# Substitutions in a minibinder against a mannose-6-phosphate isomerase domain protein

A binder at this site must cover scattered nonpolar side chains while accommodating acidic and basic groups that lie close together, so a charge that attracts one neighbour may repel the next. The target is a bacterial mannose-6-phosphate isomerase type II C-terminal domain-containing protein.

Target sequence: MSVDSPNLEGLDAWAFEPRKVEKPWGYELIWAEADHYVGKVLFVKAGESLSLQFHRVKDESWLVQEGRAKLELGSAGDPVLKQEVIGAGATFRFRPGTVHRVTALEDTTIVEVSTNHLDDVVRLEDRYGREGTSEP

Starting minibinder, 86 residues: MTVKEKLRQNQEFGGMDAEFIELLSPEEFVIFVLNETLFHAESLELAKKSGQLTEEKVEELASGIKEDYEFYLRLVEVYKAEKAAQ

Predicted structure:
Amino acid sequence: MSVDSPNLEGLDAWAFEPRKVEKPWGYELIWAEADHYVGKVLFVKAGESLSLQFHRVKDESWLVQEGRAKLELGSAGDPVLKQEVIGAGATFRFRPGTVHRVTALEDTTIVEVSTNHLDDVVRLEDRYGREGTSEP
Amino acid sequence: MTVKEKLRQNQEFGGMDAEFIELLSPEEFVIFVLNETLFHAESLELAKKSGQLTEEKVEELASGIKEDYEFYLRLVEVYKAEKAAQ
């Protein structure tokens, strides 16, 4: 294995173009996408909710950057989900199989890092008619 | 008419995955519906305090909560009937 010096010419070519995905509740901004990980920002408009969902293999962590929201957590088959109000600075890890949803109490920004499994969404309940799908 | 067919017909109110419903007994599903209704009502009251919602948006969300609750309670009866027939 050789160690090569980095090529510093054309540093603009090292930039990653963020990819915005519009959602009924706001948007996702994918700012990093590599073989093993994805980084994105979730923006959730006040009053809106994400799908109640879990991932079969995706492992992800959240940092609440700004805002306030209510988080629901549990397992599929639990009739009562744990609930918690969360705000800026709160962090969570959702291992595969964790049912989760956030509902924004004000405009809320969440930074997410995850393993690269963008299509791995099982929606259990969705206010926007996407339940049972992995569609954005 | 099955639970799955009923869910497909009511897409305007959002929905719940039929496979998720099957993980719950009918009694557990009633509990889930009640808790989710309370969760959304409480969330709406807290969200109103942010000052970021118009009155129109508040009414829209409140109406959706009521409609979802009524739809899911009717769905419980369909689900109970399906289980009794098995």

The binder's third helix lies across the target's strands, flanked by contacts from its loops and its second and fourth helices. All structures and binding effects here, however plausible, are computed rather than measured. Each variant is made from the baseline, the best design up to that point, and compared with it.

Variant 1. Given E to Q at position 36, in helix 3, binding is expected to improve. The glutamate forms a salt bridge with target R101 but sits near the like charge of target E72. Glutamine hydrogen-bonds to both, which suggests that a neutral amide relieves the repulsion while keeping a polar partnership. The substitution is carried forward.

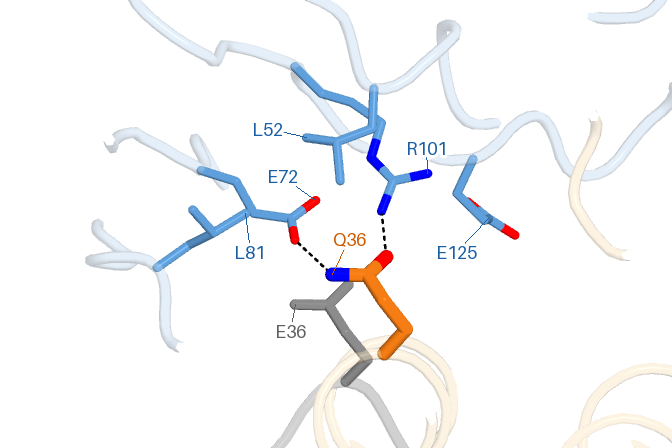
E to Q at position 36, with the old side chain gray, the new one orange, and target residues including E72 and R101 blue. Here and below, any dashes link polar atoms that lie close in one sampled model; a bond that most other predictions lack is treated as absent in the text.

Variant 2. Introduced into the baseline, G to L at position 14 produces a large predicted loss in binding. The glycine, at the end of helix 1, only grazes target E125, D126 and R130. The leucine variant cannot be placed reliably on the target, so no new contacts are available to explain the loss. The baseline stands.

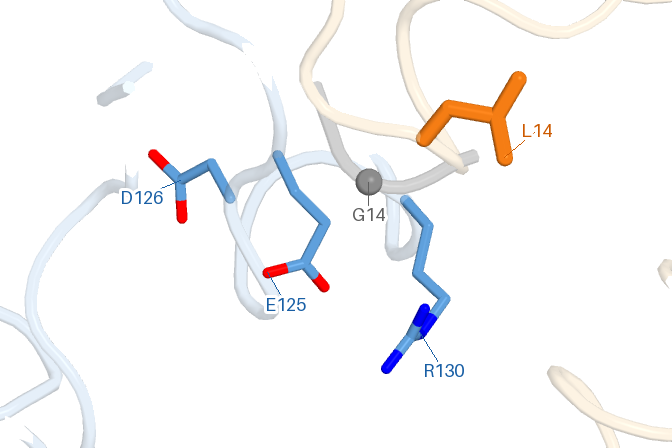
G to L at position 14, overlaid on the earlier pose beside target E125, D126 and R130.

Variant 3. On prediction, L to K at loop position 53 seems to hurt binding badly. Lysine keeps the leucine's contact with target A46, adds a hydrogen bond to its backbone and forms a salt bridge with target E48. These contacts do not explain the result, although the cost of drawing a charge out of water may outweigh them. Leucine stays.

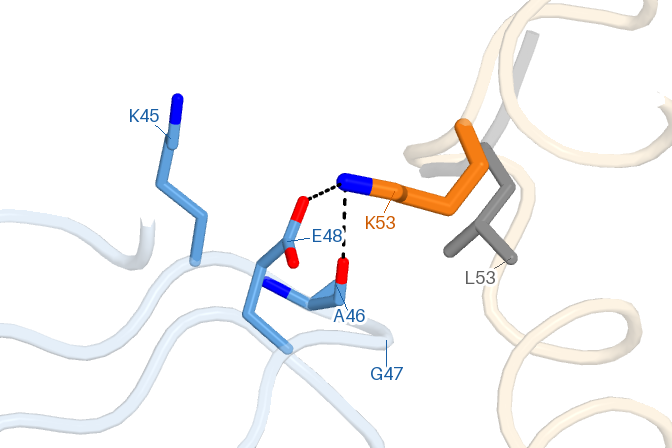
L to K at position 53, with target K45, A46, G47 and E48.

Variant 4. With L to E at position 46, in helix 3, the expected binding is improved. Both side chains rest against target L105, and binder L53 gains contact with target G47. The nearby target R68 and K70 may favor an acid, though no salt bridge appears. The substitution joins Q36 in the baseline.

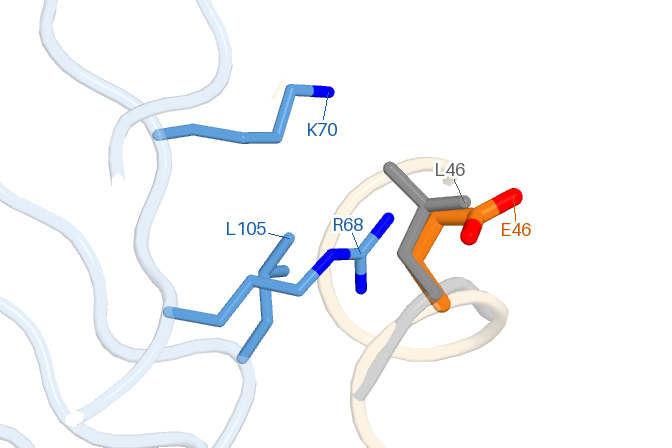
L to E at position 46, with target R68, K70 and L105.

Variant 5. Placed in the baseline, E to Q at position 28 produces essentially no change in predicted binding. Either residue, early in helix 3, lies against target P79, a contact that probably needs no charge. A new salt bridge between binder D68 and target R130 brings no evident benefit. E28 remains.

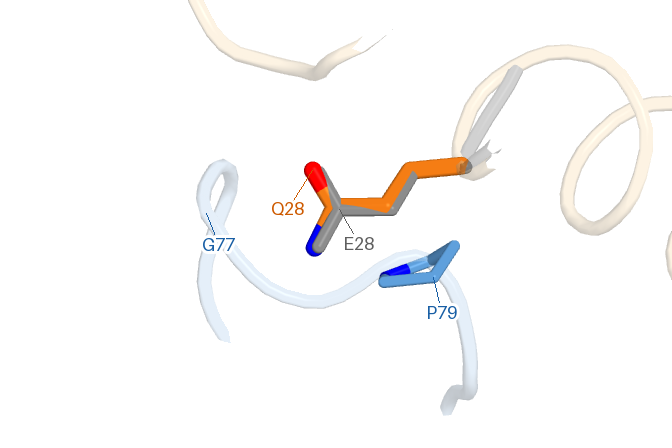
E to Q at position 28, with target G77 and P79.

Variant 6. As modelled, N to Q at position 10 seems to weaken binding sharply. Neither amide makes lasting contact with the target, so the interface offers no explanation. An effect on the binder's own first helix is possible but unproven. N10 is kept.

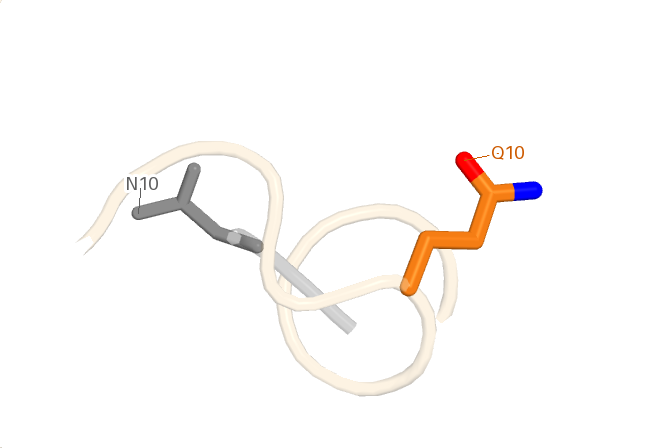
N to Q at position 10, with the old binder overlaid on the new pose and no target residue close enough to draw.

Variant 7. Given G to L at position 14, now alongside E46, binding is expected to improve. L14 takes over from binder G15 the backbone hydrogen bond to target D126. Binder F13 moves from target E125 to target R130, packing and hydrogen-bonding there, and binder D68 pairs with the same arginine. The gain may therefore reflect a local rearrangement more than leucine packing. Only E46 distinguishes this sequence from variant 2, and the contacts do not explain the reversal. L14 is carried forward.

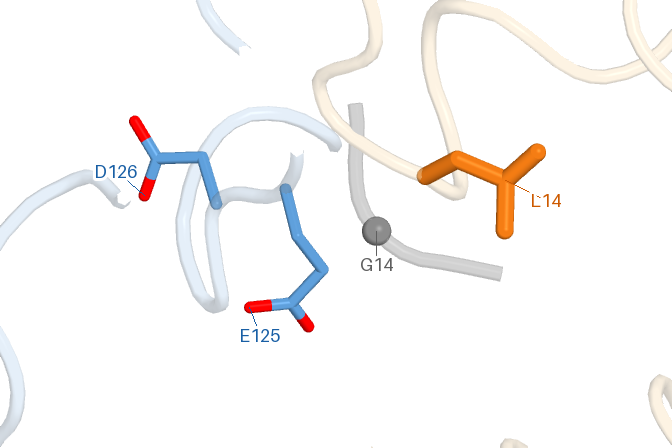
G to L at position 14, with target E125 and D126.

Variant 8. Introduced into this baseline, F to H at position 39 produces a large loss in computed binding. From helix 3, the phenyl ring covers target K70, E72, Q83 and T103, probably using the carbon-rich parts of these polar side chains. The smaller, more polar histidine yields no dependable bound structure and is dropped.

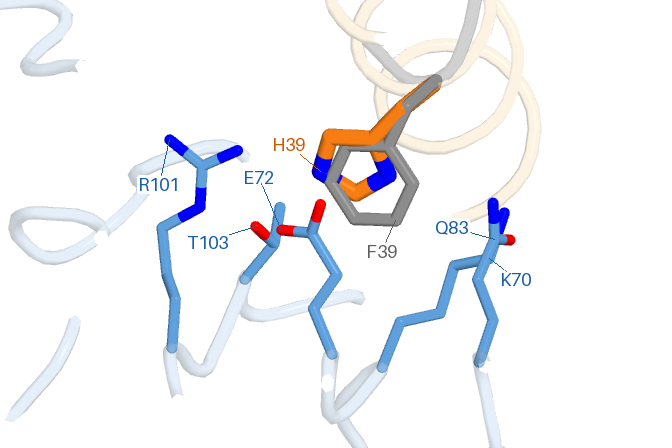
F to H at position 39, overlaid on the earlier pose beside target K70, E72, Q83 and T103.

Variant 9. On prediction, D to N at loop position 17 seems to hurt binding. Aspartate lies against target R123 and hydrogen-bonds to its backbone. Asparagine keeps a bond there, but its packing and backbone pairing shift to target L124. Binder L14 cedes its bond with target D126 to binder G15, and binder E19 loses a salt bridge with target R56. The aspartate, which may hold this segment in register, stays.

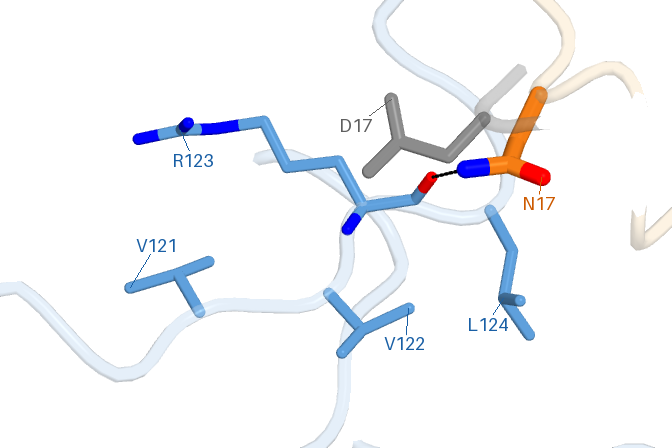
D to N at position 17, with target V122, R123 and L124.

Variant 10. With E to Q at position 28, now in the presence of L14, the expected binding is about the same. Contact with target P79 persists, and binder S43 gains a hydrogen bond to target K70. The charge again appears dispensable, and the baseline is unchanged.

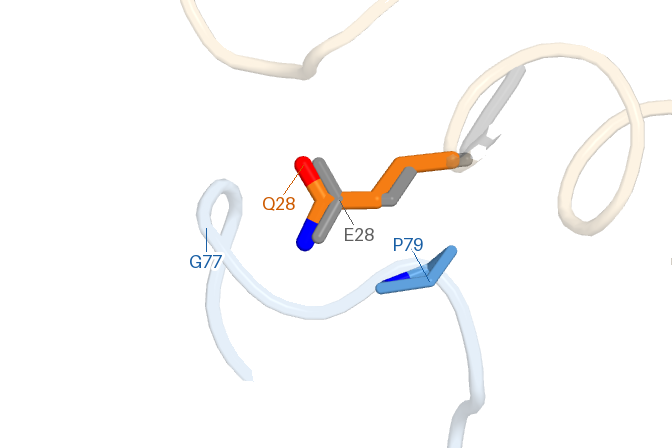
E to Q at position 28, beside target G77 and P79.

Variant 11. Made in the baseline, L to I at position 61 produces no clear change in predicted binding. Both isomers reach from helix 4 to target G47, suggesting that this contact tolerates either branching pattern. Leucine is retained.

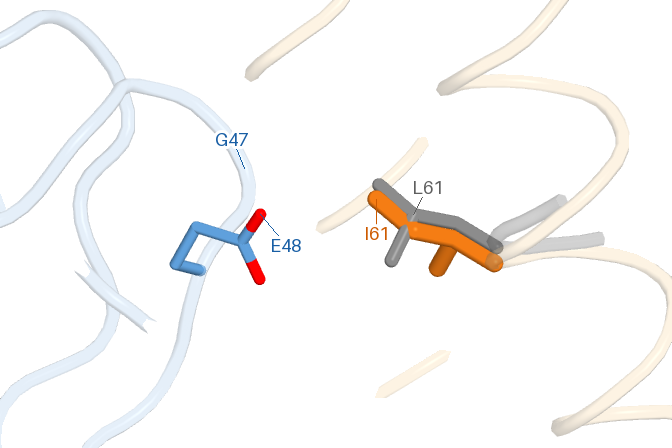
L to I at position 61, with target G47 and E48.

Variant 12. As computed, I to Y at position 65, in helix 4, seems to impair binding severely. Tyrosine presses against target R127, which isoleucine only brushes. However, binder H40 loses its packing on that arginine, binder F13 its hydrogen bond to target R130, and binder L53 its contact with target G47. The larger ring may gain its place by displacing more useful interactions. I65 stays.

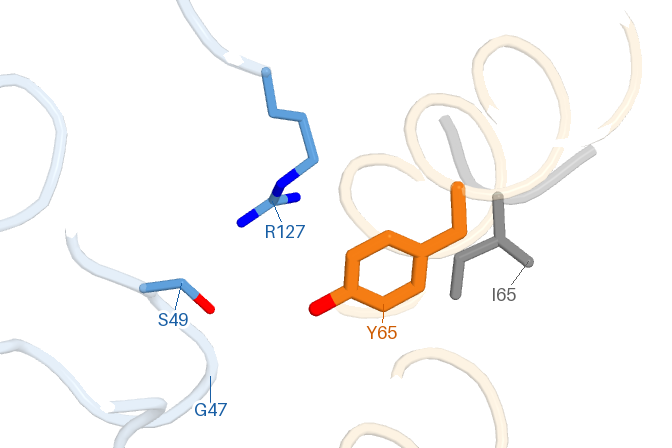
I to Y at position 65, with target G47, S49 and R127.

Variant 13. Given F to S at position 39, binding is expected to be greatly diminished. The binder adopts a different pose, in which serine hydrogen-bonds to the backbone of target A46. Losing the ring over target K70, E72, Q83 and T103 plausibly removes an anchor that sets the orientation. The variant is set aside.

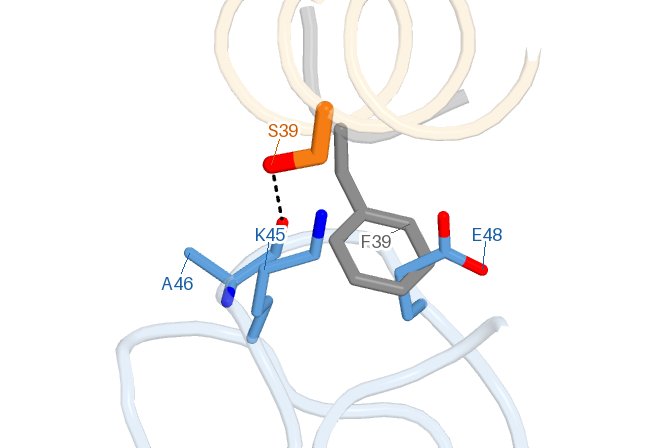
F to S at position 39, with the old binder overlaid on the new pose beside target K45, A46 and E48.

Variant 14. Introduced into the baseline, E to Y at position 12, in helix 1, produces a predicted loss in binding. Glutamate lies against target R130, whereas tyrosine only skims target G129. A flexible acid probably suits the arginine better, and E12 is kept.

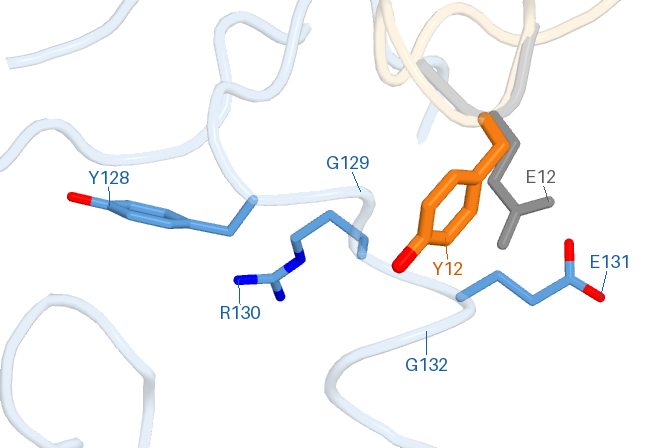
E to Y at position 12, with target residues including G129 and R130.

Variant 15. On prediction, S to W at position 43, in helix 3, seems to hurt binding greatly. Serine makes only marginal contact with target K70, T103 and L105, and the tryptophan variant has no reliable placement. The space is probably too small for an indole ring. Serine remains.

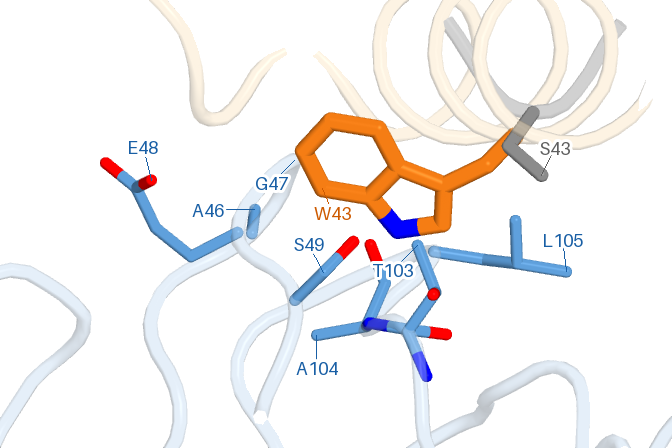
S to W at position 43, overlaid on the earlier pose beside target residues including T103, A104 and L105.

Variant 16. With F to R at position 39, the expected binding is far weaker. No trustworthy complex emerges, even though target E72 could offer an opposite charge. Together with histidine and serine, arginine suggests that the patch under F39 needs a broad nonpolar face. Phenylalanine is retained.

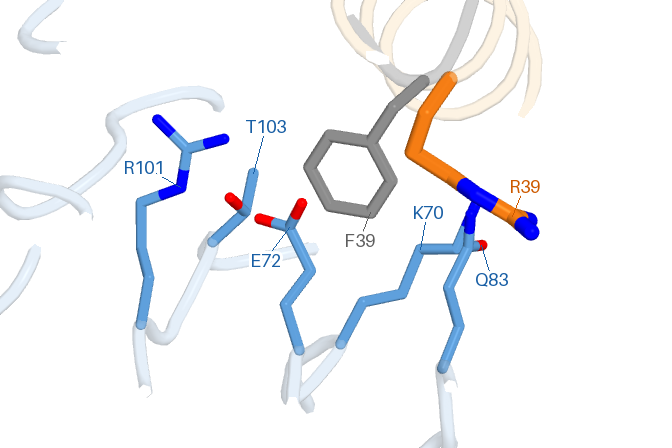
F to R at position 39, overlaid on the earlier pose beside target K70, E72, Q83, R101 and T103.

The best design overall is variant 7, which combines E to Q at position 36, L to E at position 46 and G to L at position 14. Its interface is modelled with confidence, and its predicted binding is far better than that of the starting design.

Final sequence: MTVKEKLRQNQEFLGMDAEFIELLSPEEFVIFVLNQTLFHAESLEEAKKSGQLTEEKVEELASGIKEDYEFYLRLVEVYKAEKAAQ

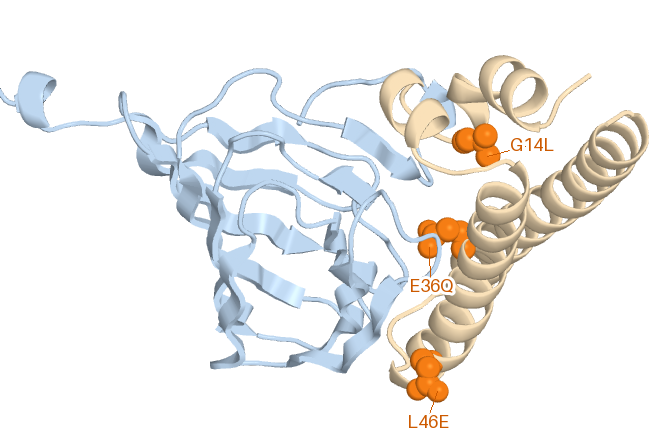
The final complex, with the target pale blue, the binder pale orange and the substituted side chains as orange spheres.

The predictions favor a binder anchored through helix 3, with a nonpolar aromatic ring at position 39, a neutral amide at 36 between target E72 and R101, a small residue at 43, and glutamate over leucine at 46. Along target R123 to R130, they favor backbone pairing supported by binder D17, an acid at binder position 12, and L14, which helps only in the design carrying E46. Binder position 28 accepts E or Q, and 61 accepts L or I. The changes to avoid are polar or charged replacements at 39, large rings at 43 or 65, lysine at 53 and glutamine at 10. On this mixed surface, an added contact or salt bridge does not by itself imply better predicted binding.